# Fitting a minibinder to a glutamine-rich face of a bacterial nucleotidyltransferase

How do you grip a surface that is largely content to stay in water? This site on a bacterial nucleotidyltransferase is a helical face where glutamines and charged residues surround a few leucines and a phenylalanine. A binder has to cover the greasy parts while compensating the polar groups for the water it displaces.

Target sequence: MAQNPDVRWRQRFENFQQALAQLLGAAELARTRPLSKLEQQGLIQAFEFTHELAWNTLKDFLARRGNTARIYGARDATREAFAADLIEDGQIWMKMLESRNATTHTYDEATADRMTQDILTRYVTEFEKLRDTLNKIGAEEGE

Starting minibinder, 63 residues: MEEDEIEALRELIELFKLQLRYYFDRIKENGSSSAIRKARRLAYRFGVIVRELRRLERERRRR

Co-folded model of the target and the binder:
């Protein structure tokens, strides 16, 4: 059943913020010491979930504004969000998609280490920018 | 160190709960095959994490 569009994007955005908080906690731990294998998996999992919630939040937000573009996945959402100035660095967001398409299920330390590096140095900042952008818009619209 | 690891695993469990709720909502909403696959993978990993957390918590109580 479709919900009220304003309720839907706000609920997704709340989930995004909760996932981002988990990601930020894991990122802070990684700055103080090497992560255990399970902790690294947790960091990567938090990234994947945060990104999934981000693009679904953007999709719901754009639909609420009356955007008629067909958004069938994260790539479409990224393109439309960039065009609407909701995200600043489309190239980093497209790289997030590549990171999420990493090989299935076989643990590969080199891939996990590379993803960890990219998460800590690139992706966290982009999520924080999106959080701030949507919080600002939400406050201006009276929620 | 052991307390840090216990807390990190508790935070991971909270993330898994959020993810499972989200994927179940997607499945209920539109039957997403991607969400079904992700939920199955997540449920398996959830069990692994819970068992490890329980092990570490038992070791802490012996001290």
């Amino acid at each position: 059943m479709a919900q009220n569009p304003d309720v839907r994007w706000r609920q997704r955005f709340e989930n995004f913020q909760q996932a981002l908080a988990q990601l930020l906690g894991a990122a802070e731990l990684a700055r103080t010491r090497p992560l255990s294998k399970l902790e690294q998996q947790g960091l990567i999992q938090a990234f994947e979930f945060t990104h999934e919630l981000a693009w679904n939040t953007l999709k719901d937000f754009l639909a609420r504004r009356g955007n008629t573009a067909r958004i069938y996945g994260a790539r479409d959402a990224t393109r439309e969000a960039f065009a609407a100035d909701l995200i600043e660095d489309g190239q980093i967001w497209m790289k997030m998609l590549e990171s999420r398409n990493a090989t299935t299920h076989t643990y590969d330390e080199a891939t996990a280490d590379r993803m960890t590096q990219d998460i800590l140095t690139r992706y966290v900042t982009e999520f924080e920018k999106l959080r701030d952008t949507l919080n600002k818009i939400g406050a201006e619209e009276g929620e | 160190m052991e307390e840090d690891e216990i807390e990190a695993l508790r935070e991971l469990i909270e993330l898994f709960k959020l993810q499972l709720r989200y994927y179940f909502d997607r499945i209920k909403e539109n039957g997403s095959s991607s969400a079904i696959r992700k939920a199955r993978r997540l449920a398996y990993r959830f069990g692994v994490i819970v068992r490890e957390l329980r092990r570490l918590e038992r070791e802490r109580r012996r001290r």

All structures and outcomes here are computed predictions about the interface, and none has been measured. Each mutant is built on the best design so far, the incumbent, and compared with it. Substitutions are always in the binder, and the enzyme's residues are labelled as the target's.

## 1. Phe16→Arg and Arg41→Lys

Phe16, on the binder's first helix, rests against target Gln45. Arg41, on the second, has no consistent partner. This mutant is predicted to be a worse binder than the incumbent.

The complex cannot be modelled with confidence, so there are no new contacts to read. Trading an interface ring for a charge is a plausible cost, but the two substitutions cannot be separated.

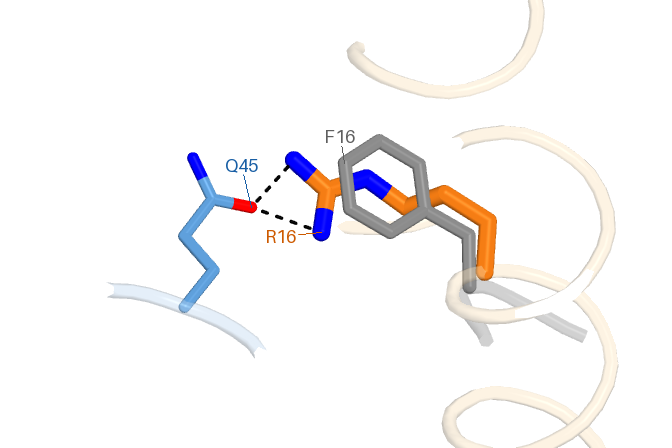
Phe16→Arg beside target Gln45, with the old side chain in gray, the new one in orange and the target in blue. Dashes in these pictures mark polar contacts in a single prediction; the discussion ignores those that don't recur across predictions.

## 2. Gln19→Tyr

Gln19, on the first helix, hydrogen-bonds to target Gln45 and lies against both it and target Phe49. In the prediction, tyrosine here impairs binding.

Again no reliable placement emerges. A rigid ring may be a poor stand-in for a slim, flexible amide.

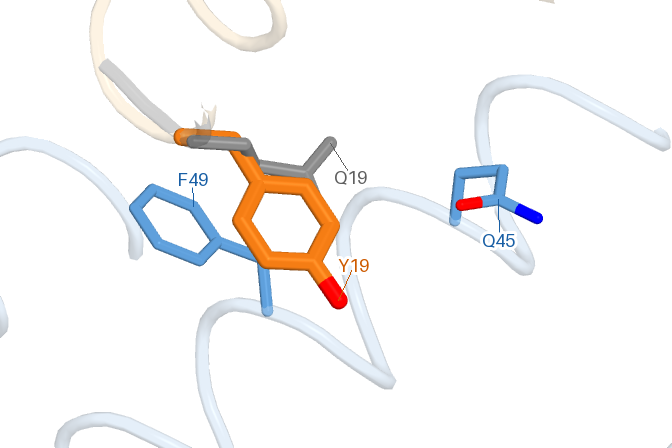
Gln19→Tyr with target Gln45 and Phe49.

## 3. Leu15→Trp and Arg45→Ala

Leu15 nestles among target Gln22, Gln45, Ala46 and Phe49, while the binder's Arg45 reaches from the second helix to hydrogen-bond with target Gln45. Introduced together, these substitutions are predicted to impair binding severely.

The binder's position becomes uncertain. Tryptophan may overfill the leucine's space, and alanine cannot make the arginine's hydrogen bond; either or both could matter.

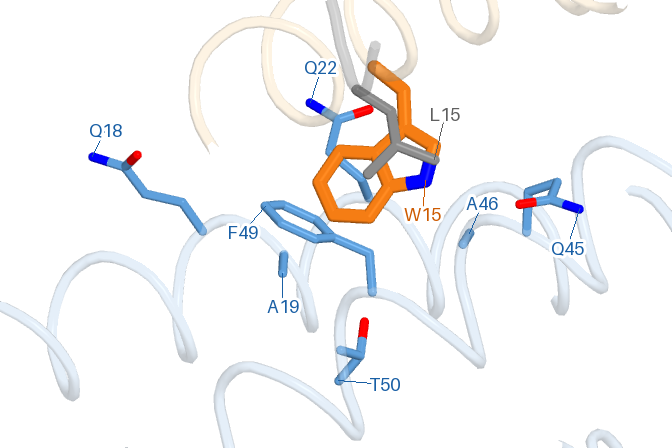
Leu15→Trp among target residues including Gln22, Gln45, Ala46 and Phe49.

## 4. Phe16→Tyr and Ile49→Val

Phe16 touches target Gln45, and Ile49, on the second helix, leans on target Leu38. The computed result is a large gain in affinity, and this mutant becomes the incumbent.

Tyr16 keeps the Gln45 contact and also reaches target Gly42, while Val49 only grazes target Leu38. Elsewhere, binder Asp4 forms a salt bridge with target Arg33, binder Tyr23 meets target Phe49, and binder Arg41 hydrogen-bonds to the backbone of target Thr103. Binder Leu15 and Leu18 let go of target Gln45 and Gln18, respectively. Such scattered changes suggest that the binder settles differently, though neither substitution can claim the credit alone.

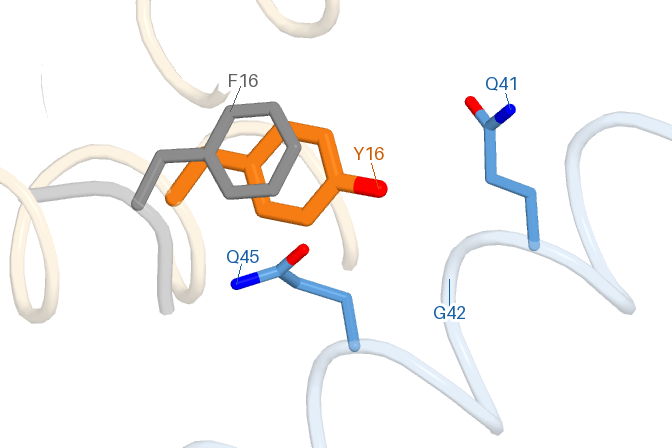
Phe16→Tyr near target Gln41, Gly42 and Gln45.

## 5. Glu5→Gly and Arg41→His

Glu5, early in the first helix, skims target Arg33 and Glu39. Arg41 now forms a salt bridge with target Glu48 and hydrogen-bonds to the backbone of target Thr103 and Thr104. Modelling the pair suggests much poorer binding.

Gly5 remains peripheral, and His41 holds none of the arginine's partners. A shorter, mostly neutral side chain probably cannot replace those bonds, but glycine may also loosen the helix.

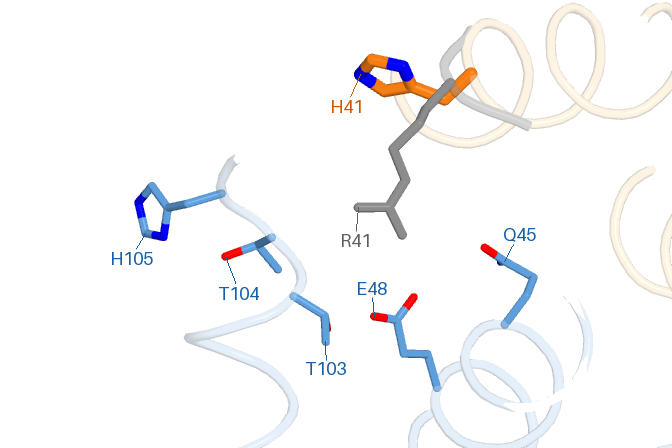
Arg41→His with target Glu48, Thr103, Thr104 and their neighbours.

## 6. Gln19→Tyr

In the current incumbent, Gln19 still hydrogen-bonds to target Gln45 and touches target Phe49. The tyrosine mutant ranks far lower for predicted binding.

Its modelled placement is too uncertain to interpret. The substitutions at 16 and 49 apparently do not help the interface accommodate this ring.

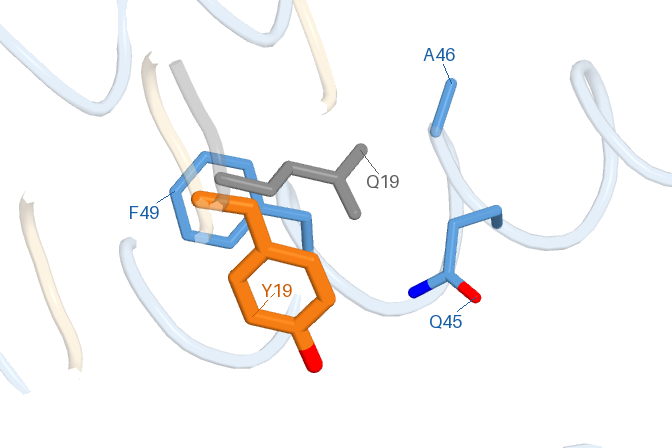
Gln19→Tyr with target Gln45, Ala46 and Phe49.

## 7. Glu14→Val

Glu14 sits on the first helix without a regular partner on the target. The valine mutant is predicted to be a better binder and takes over as the incumbent.

Val14 just brushes target Gln22, which gains a hydrogen bond from binder Glu11. Binder Tyr22 loses a hydrogen bond to target Arg12, and binder Tyr23 slips off target Phe49. Removing an unpaired charge may make this edge easier to bury, although the contacts alone do not settle the question.

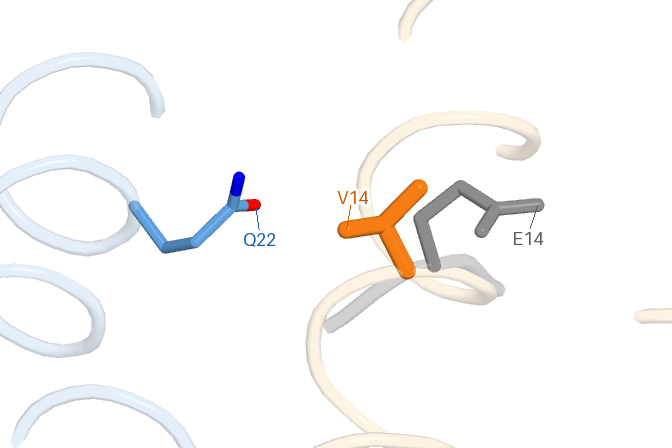
Glu14→Val beside target Gln22.

## 8. Gln19→Tyr

With Val14 in place, Gln19 retains its hydrogen bond to target Gln45 and its contact with target Phe49. Judging by the model, tyrosine probably impairs binding.

This time the ring can be located: it lies against target Phe49, without the Gln45 bond. Binder Leu15 and Arg45 move against target Gln45, but binder Tyr16 leaves target Gly42, and binder Arg41 loses target Glu48 and Thr104. Making room for the ring seems to disturb contacts on both helices.

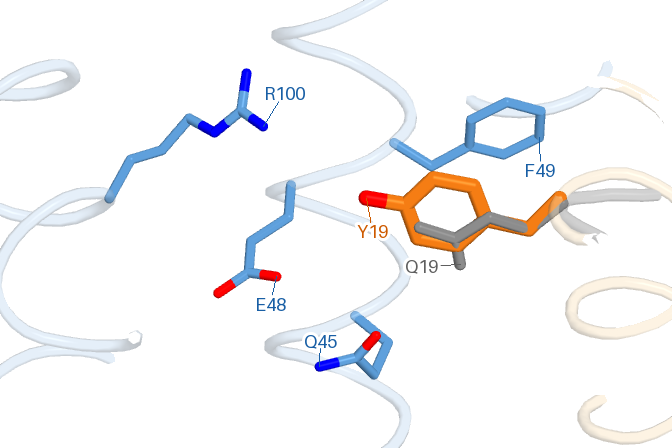
Gln19→Tyr with target Gln45, Glu48, Phe49 and Arg100.

## 9. Glu11→His

Glu11, on the first helix, hydrogen-bonds to target Gln22. Placed in this binder, histidine is expected to weaken binding.

His11 makes only glancing contact with that glutamine. Binder Tyr16 also loses target Gly42, and the salt bridge from binder Arg41 to target Glu48 disappears. Histidine can form hydrogen bonds, but it probably lacks glutamate's reach and geometry here.

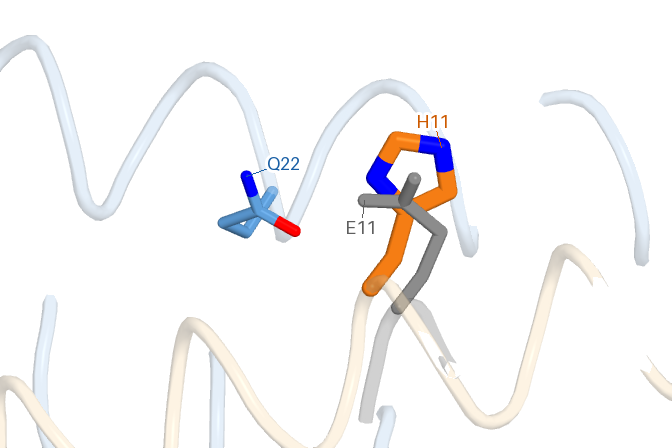
Glu11→His beside target Gln22.

## 10. Leu42→Ser

Leu42, on the second helix, presses against target Gln45. The serine mutant shows a predicted gain in affinity and becomes the incumbent.

Ser42 has no lasting contact with the target. Instead, binder Leu15 regains target Gln45, binder Leu18 regains target Gln18, and binder Tyr22 recovers its hydrogen bond to target Arg12. In exchange, binder Tyr16 gives up target Gly42 and binder Gln19 gives up target Gln45. Less bulk near that glutamine may let the first helix seat better: a residue can touch the target without helping.

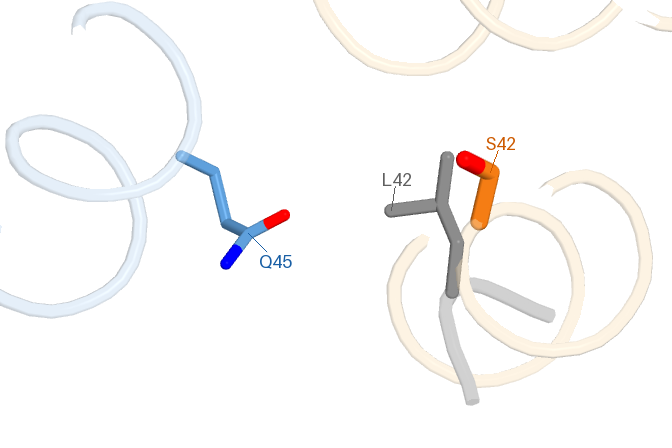
Leu42→Ser beside target Gln45.

## 11. Glu5→Gln and Arg45→Gln

Glu5 lies at the fringe of target Arg33 and Glu39. The binder's Arg45 both leans on and hydrogen-bonds to target Gln45. The calculation suggests essentially unchanged binding, so the incumbent stays.

Gln5 is as peripheral as its predecessor, and the new glutamine at 45 merely grazes target Leu38. The arginine's bond appears dispensable in this combination, unless the change at 5 offsets its loss.

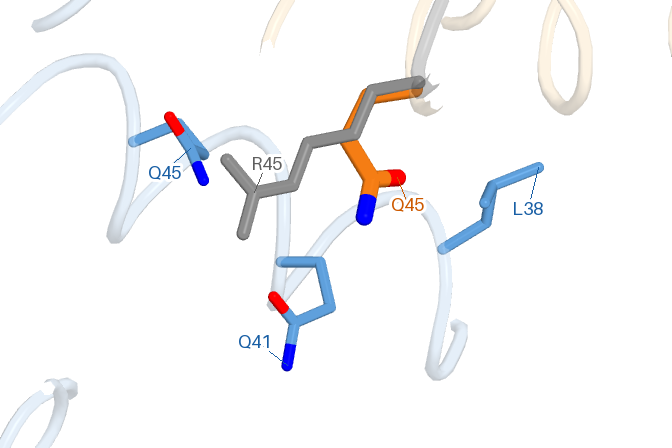
Arg45→Gln near target Leu38, Gln41 and Gln45.

## 12. Glu7→Ala

Glu7, on the first helix, does not engage the target. The alanine mutant ranks about level with the incumbent for predicted binding and is not kept.

Ala7 is equally uninvolved. Both residues suit a helix, and this position probably faces solvent.

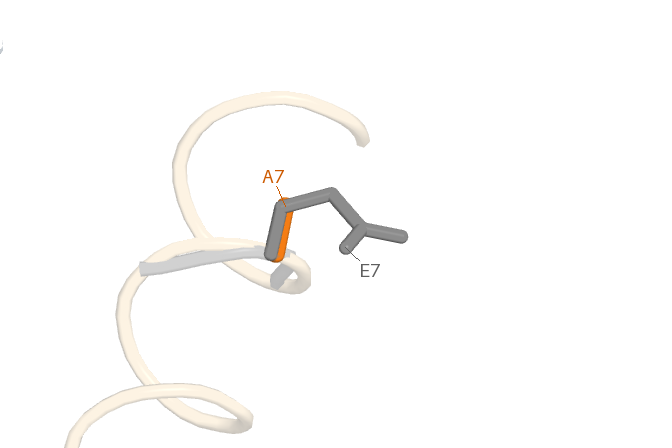
Glu7→Ala, with no target residue near enough to draw.

## 13. Gln19→Tyr

Since the arrival of Ser42, Gln19 contacts only target Phe49. The tyrosine mutant is predicted to be a far worse binder than the incumbent.

Locally it looks attractive: Tyr19 touches target Phe49 and Gln45 and hydrogen-bonds to the latter. Binder Tyr22 and Val49 also pick up target Glu52 and Leu38, respectively. Yet the salt bridge from binder Asp4 to target Arg33 breaks, binder Tyr22 loses target Arg12, and binder Tyr23 loses target Phe49. The ring may win its own contacts by shifting the rest of the helix.

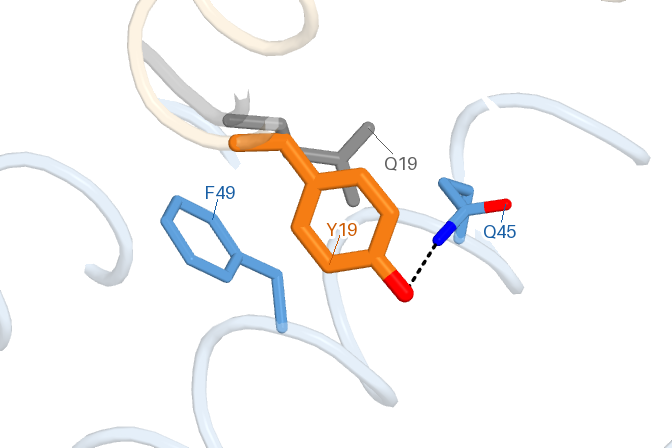
Gln19→Tyr with target Gln45 and Phe49.

## 14. Val48→Met

Val48, on the second helix, sits against target Leu38. Methionine probably makes no real difference to predicted binding, and valine stays.

Met48 covers the same leucine. This patch seems to accept either hydrophobic shape without rewarding extra length.

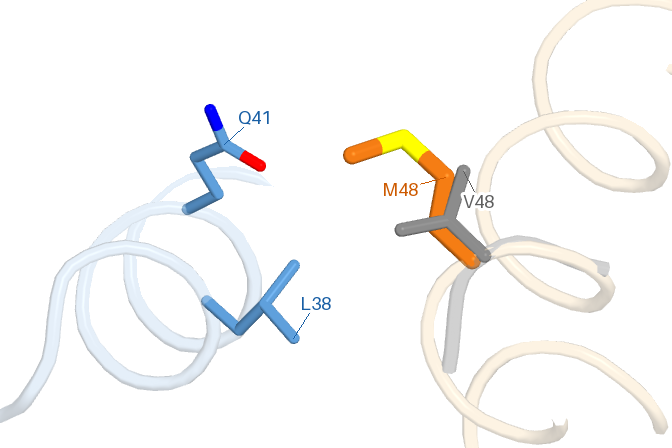
Val48→Met near target Leu38 and Gln41.

## 15. Ala8→Leu

Ala8, on the first helix, lies close against target Glu39. Leucine at this position is predicted to impair binding substantially.

Leu8 keeps Glu39 and reaches target Ala26 and Leu29. Binder Asp4 also meets target Leu29, and binder Gln19 regains its bond to target Gln45. However, binder Glu5 now sits near the like charge of target Glu39, and binder Leu15 loses target Gln45. The larger side chain probably displaces a helix that alanine allows to lie snugly.

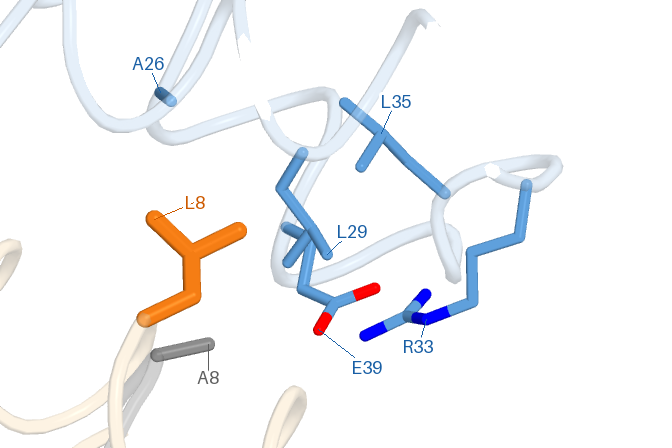
Ala8→Leu among target Ala26, Leu29, Arg33, Leu35 and Glu39.

## 16. Glu5→Gln

Glu5, loosely adjacent to target Arg33 and Glu39, now changes alone. The computed affinity is about the same, and the incumbent remains.

Gln5 has the same faint contacts, so the charge seems to matter little. This also makes it less likely that Gln5 masks a cost of Arg45→Gln in mutant 11.

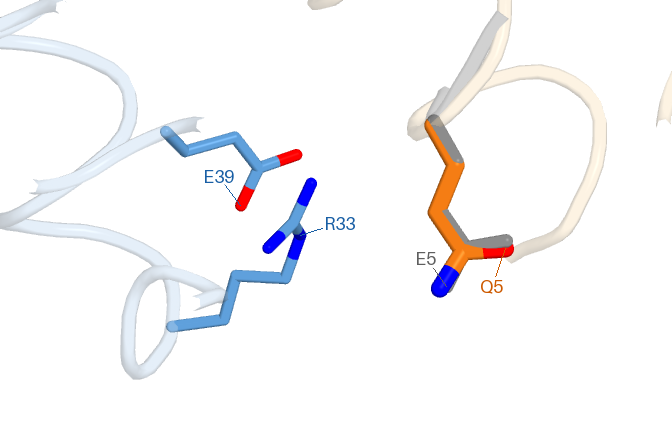
Glu5→Gln near target Arg33 and Glu39.

## 17. Leu15→Ala

Leu15 is now surrounded by target Gln22, Gly42, Gln45 and Ala46. Modelling alanine here suggests roughly unchanged binding, and leucine is retained.

Ala15 keeps only target Gln22, which loses its bond to binder Glu11. Meanwhile, binder Gln19 and Arg21 hydrogen-bond to target Gln45 and Gln18, respectively, and binder Arg41 comes against target Gln45. These gains may compensate for the missing leucine.

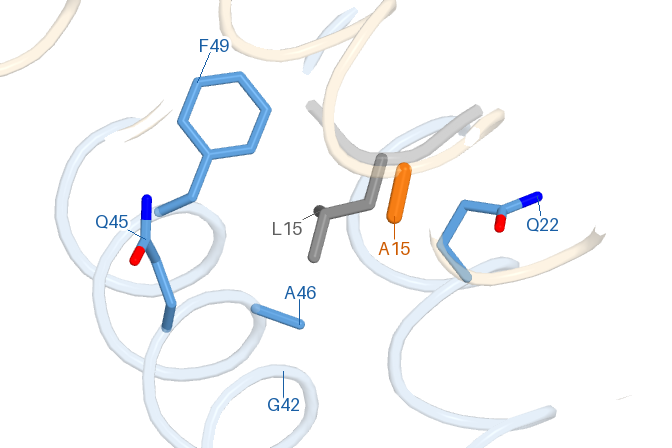
Leu15→Ala among target Gln22, Gly42, Gln45, Ala46 and Phe49.

## 18. Leu18→Glu

Leu18, on the first helix, lies along target Gln18. Against the incumbent, the glutamate mutant ranks far lower for predicted binding.

Glu18 only skims target Gln22. Binder Glu11 and Val14 both lose that glutamine, and binder Leu15 loses target Gln45. A carboxylate is costly to strip of water, and without a partner it probably unsettles this stretch of the interface.

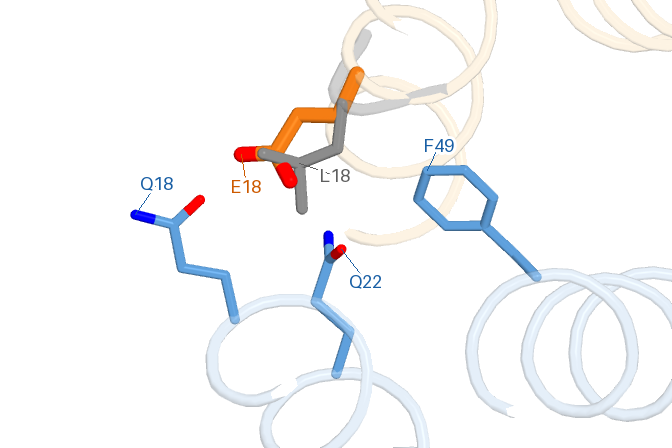
Leu18→Glu near target Gln18, Gln22 and Phe49.

## 19. Arg45→Thr

The binder's Arg45 rests on target Gln45 and hydrogen-bonds to it. The threonine mutant is predicted to be a worse binder than the incumbent.

Thr45 makes only slight contact with target Gln41 and Gln45. The lost bond cannot be the whole explanation, since glutamine also loses it and is tolerated. Threonine's short, branched side chain, which is less comfortable in a helix, may be the difference.

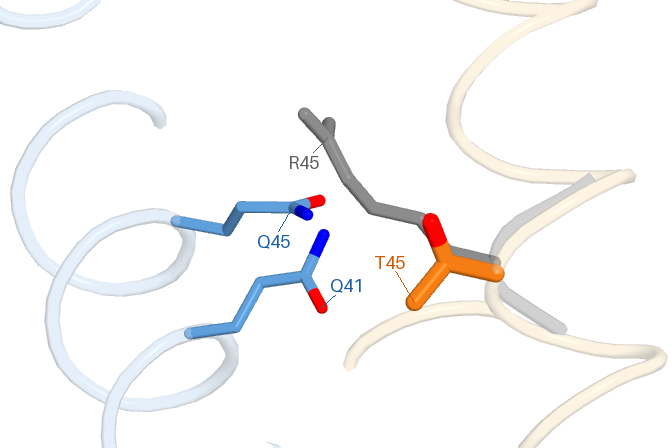
Arg45→Thr near target Gln41 and Gln45.

## What this target wants

The best design is mutant 10, carrying Glu14→Val, Phe16→Tyr, Leu42→Ser and Ile49→Val. It is predicted to bind far better than the starting design, with a confidently modelled interface.

Final sequence: MEEDEIEALRELIVLYKLQLRYYFDRIKENGSSSAIRKARRSAYRFGVVVRELRRLERERRRR

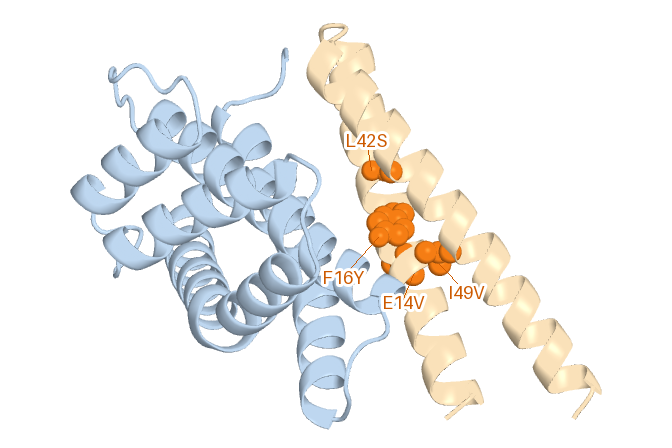
The final complex, with the target in pale blue, the binder in pale orange and the side chains that differ from the start as orange spheres.

The first helix carries most of the interface. Along it, the predictions favor a small alanine at 8 against target Glu39, glutamate at 11 to bond with target Gln22, valine over glutamate at 14, leucine at 18 beside target Gln18, and glutamine over tyrosine at 19 beside target Phe49. Binder Tyr16 meets target Gln45, though its benefit is seen only together with Val49. Position 15 is central but accepts leucine or alanine. Binder Asp4, Leu12, Tyr22 and Tyr23 add contacts with target Arg33, Gly42, Phe49 and Glu52, but are never varied.

On the second helix, the predictions favor serine over leucine at 42, a long polar side chain at 45, and either valine or methionine at 48 against target Leu38. Keeping Arg41 is prudent, although it is never changed alone.

The models argue against extra bulk at 8 and 19, negative charge at 14 and 18, histidine at 11 and threonine at 45. Above all, they favor side chains that let the whole helix settle, even over ones that make more contacts of their own.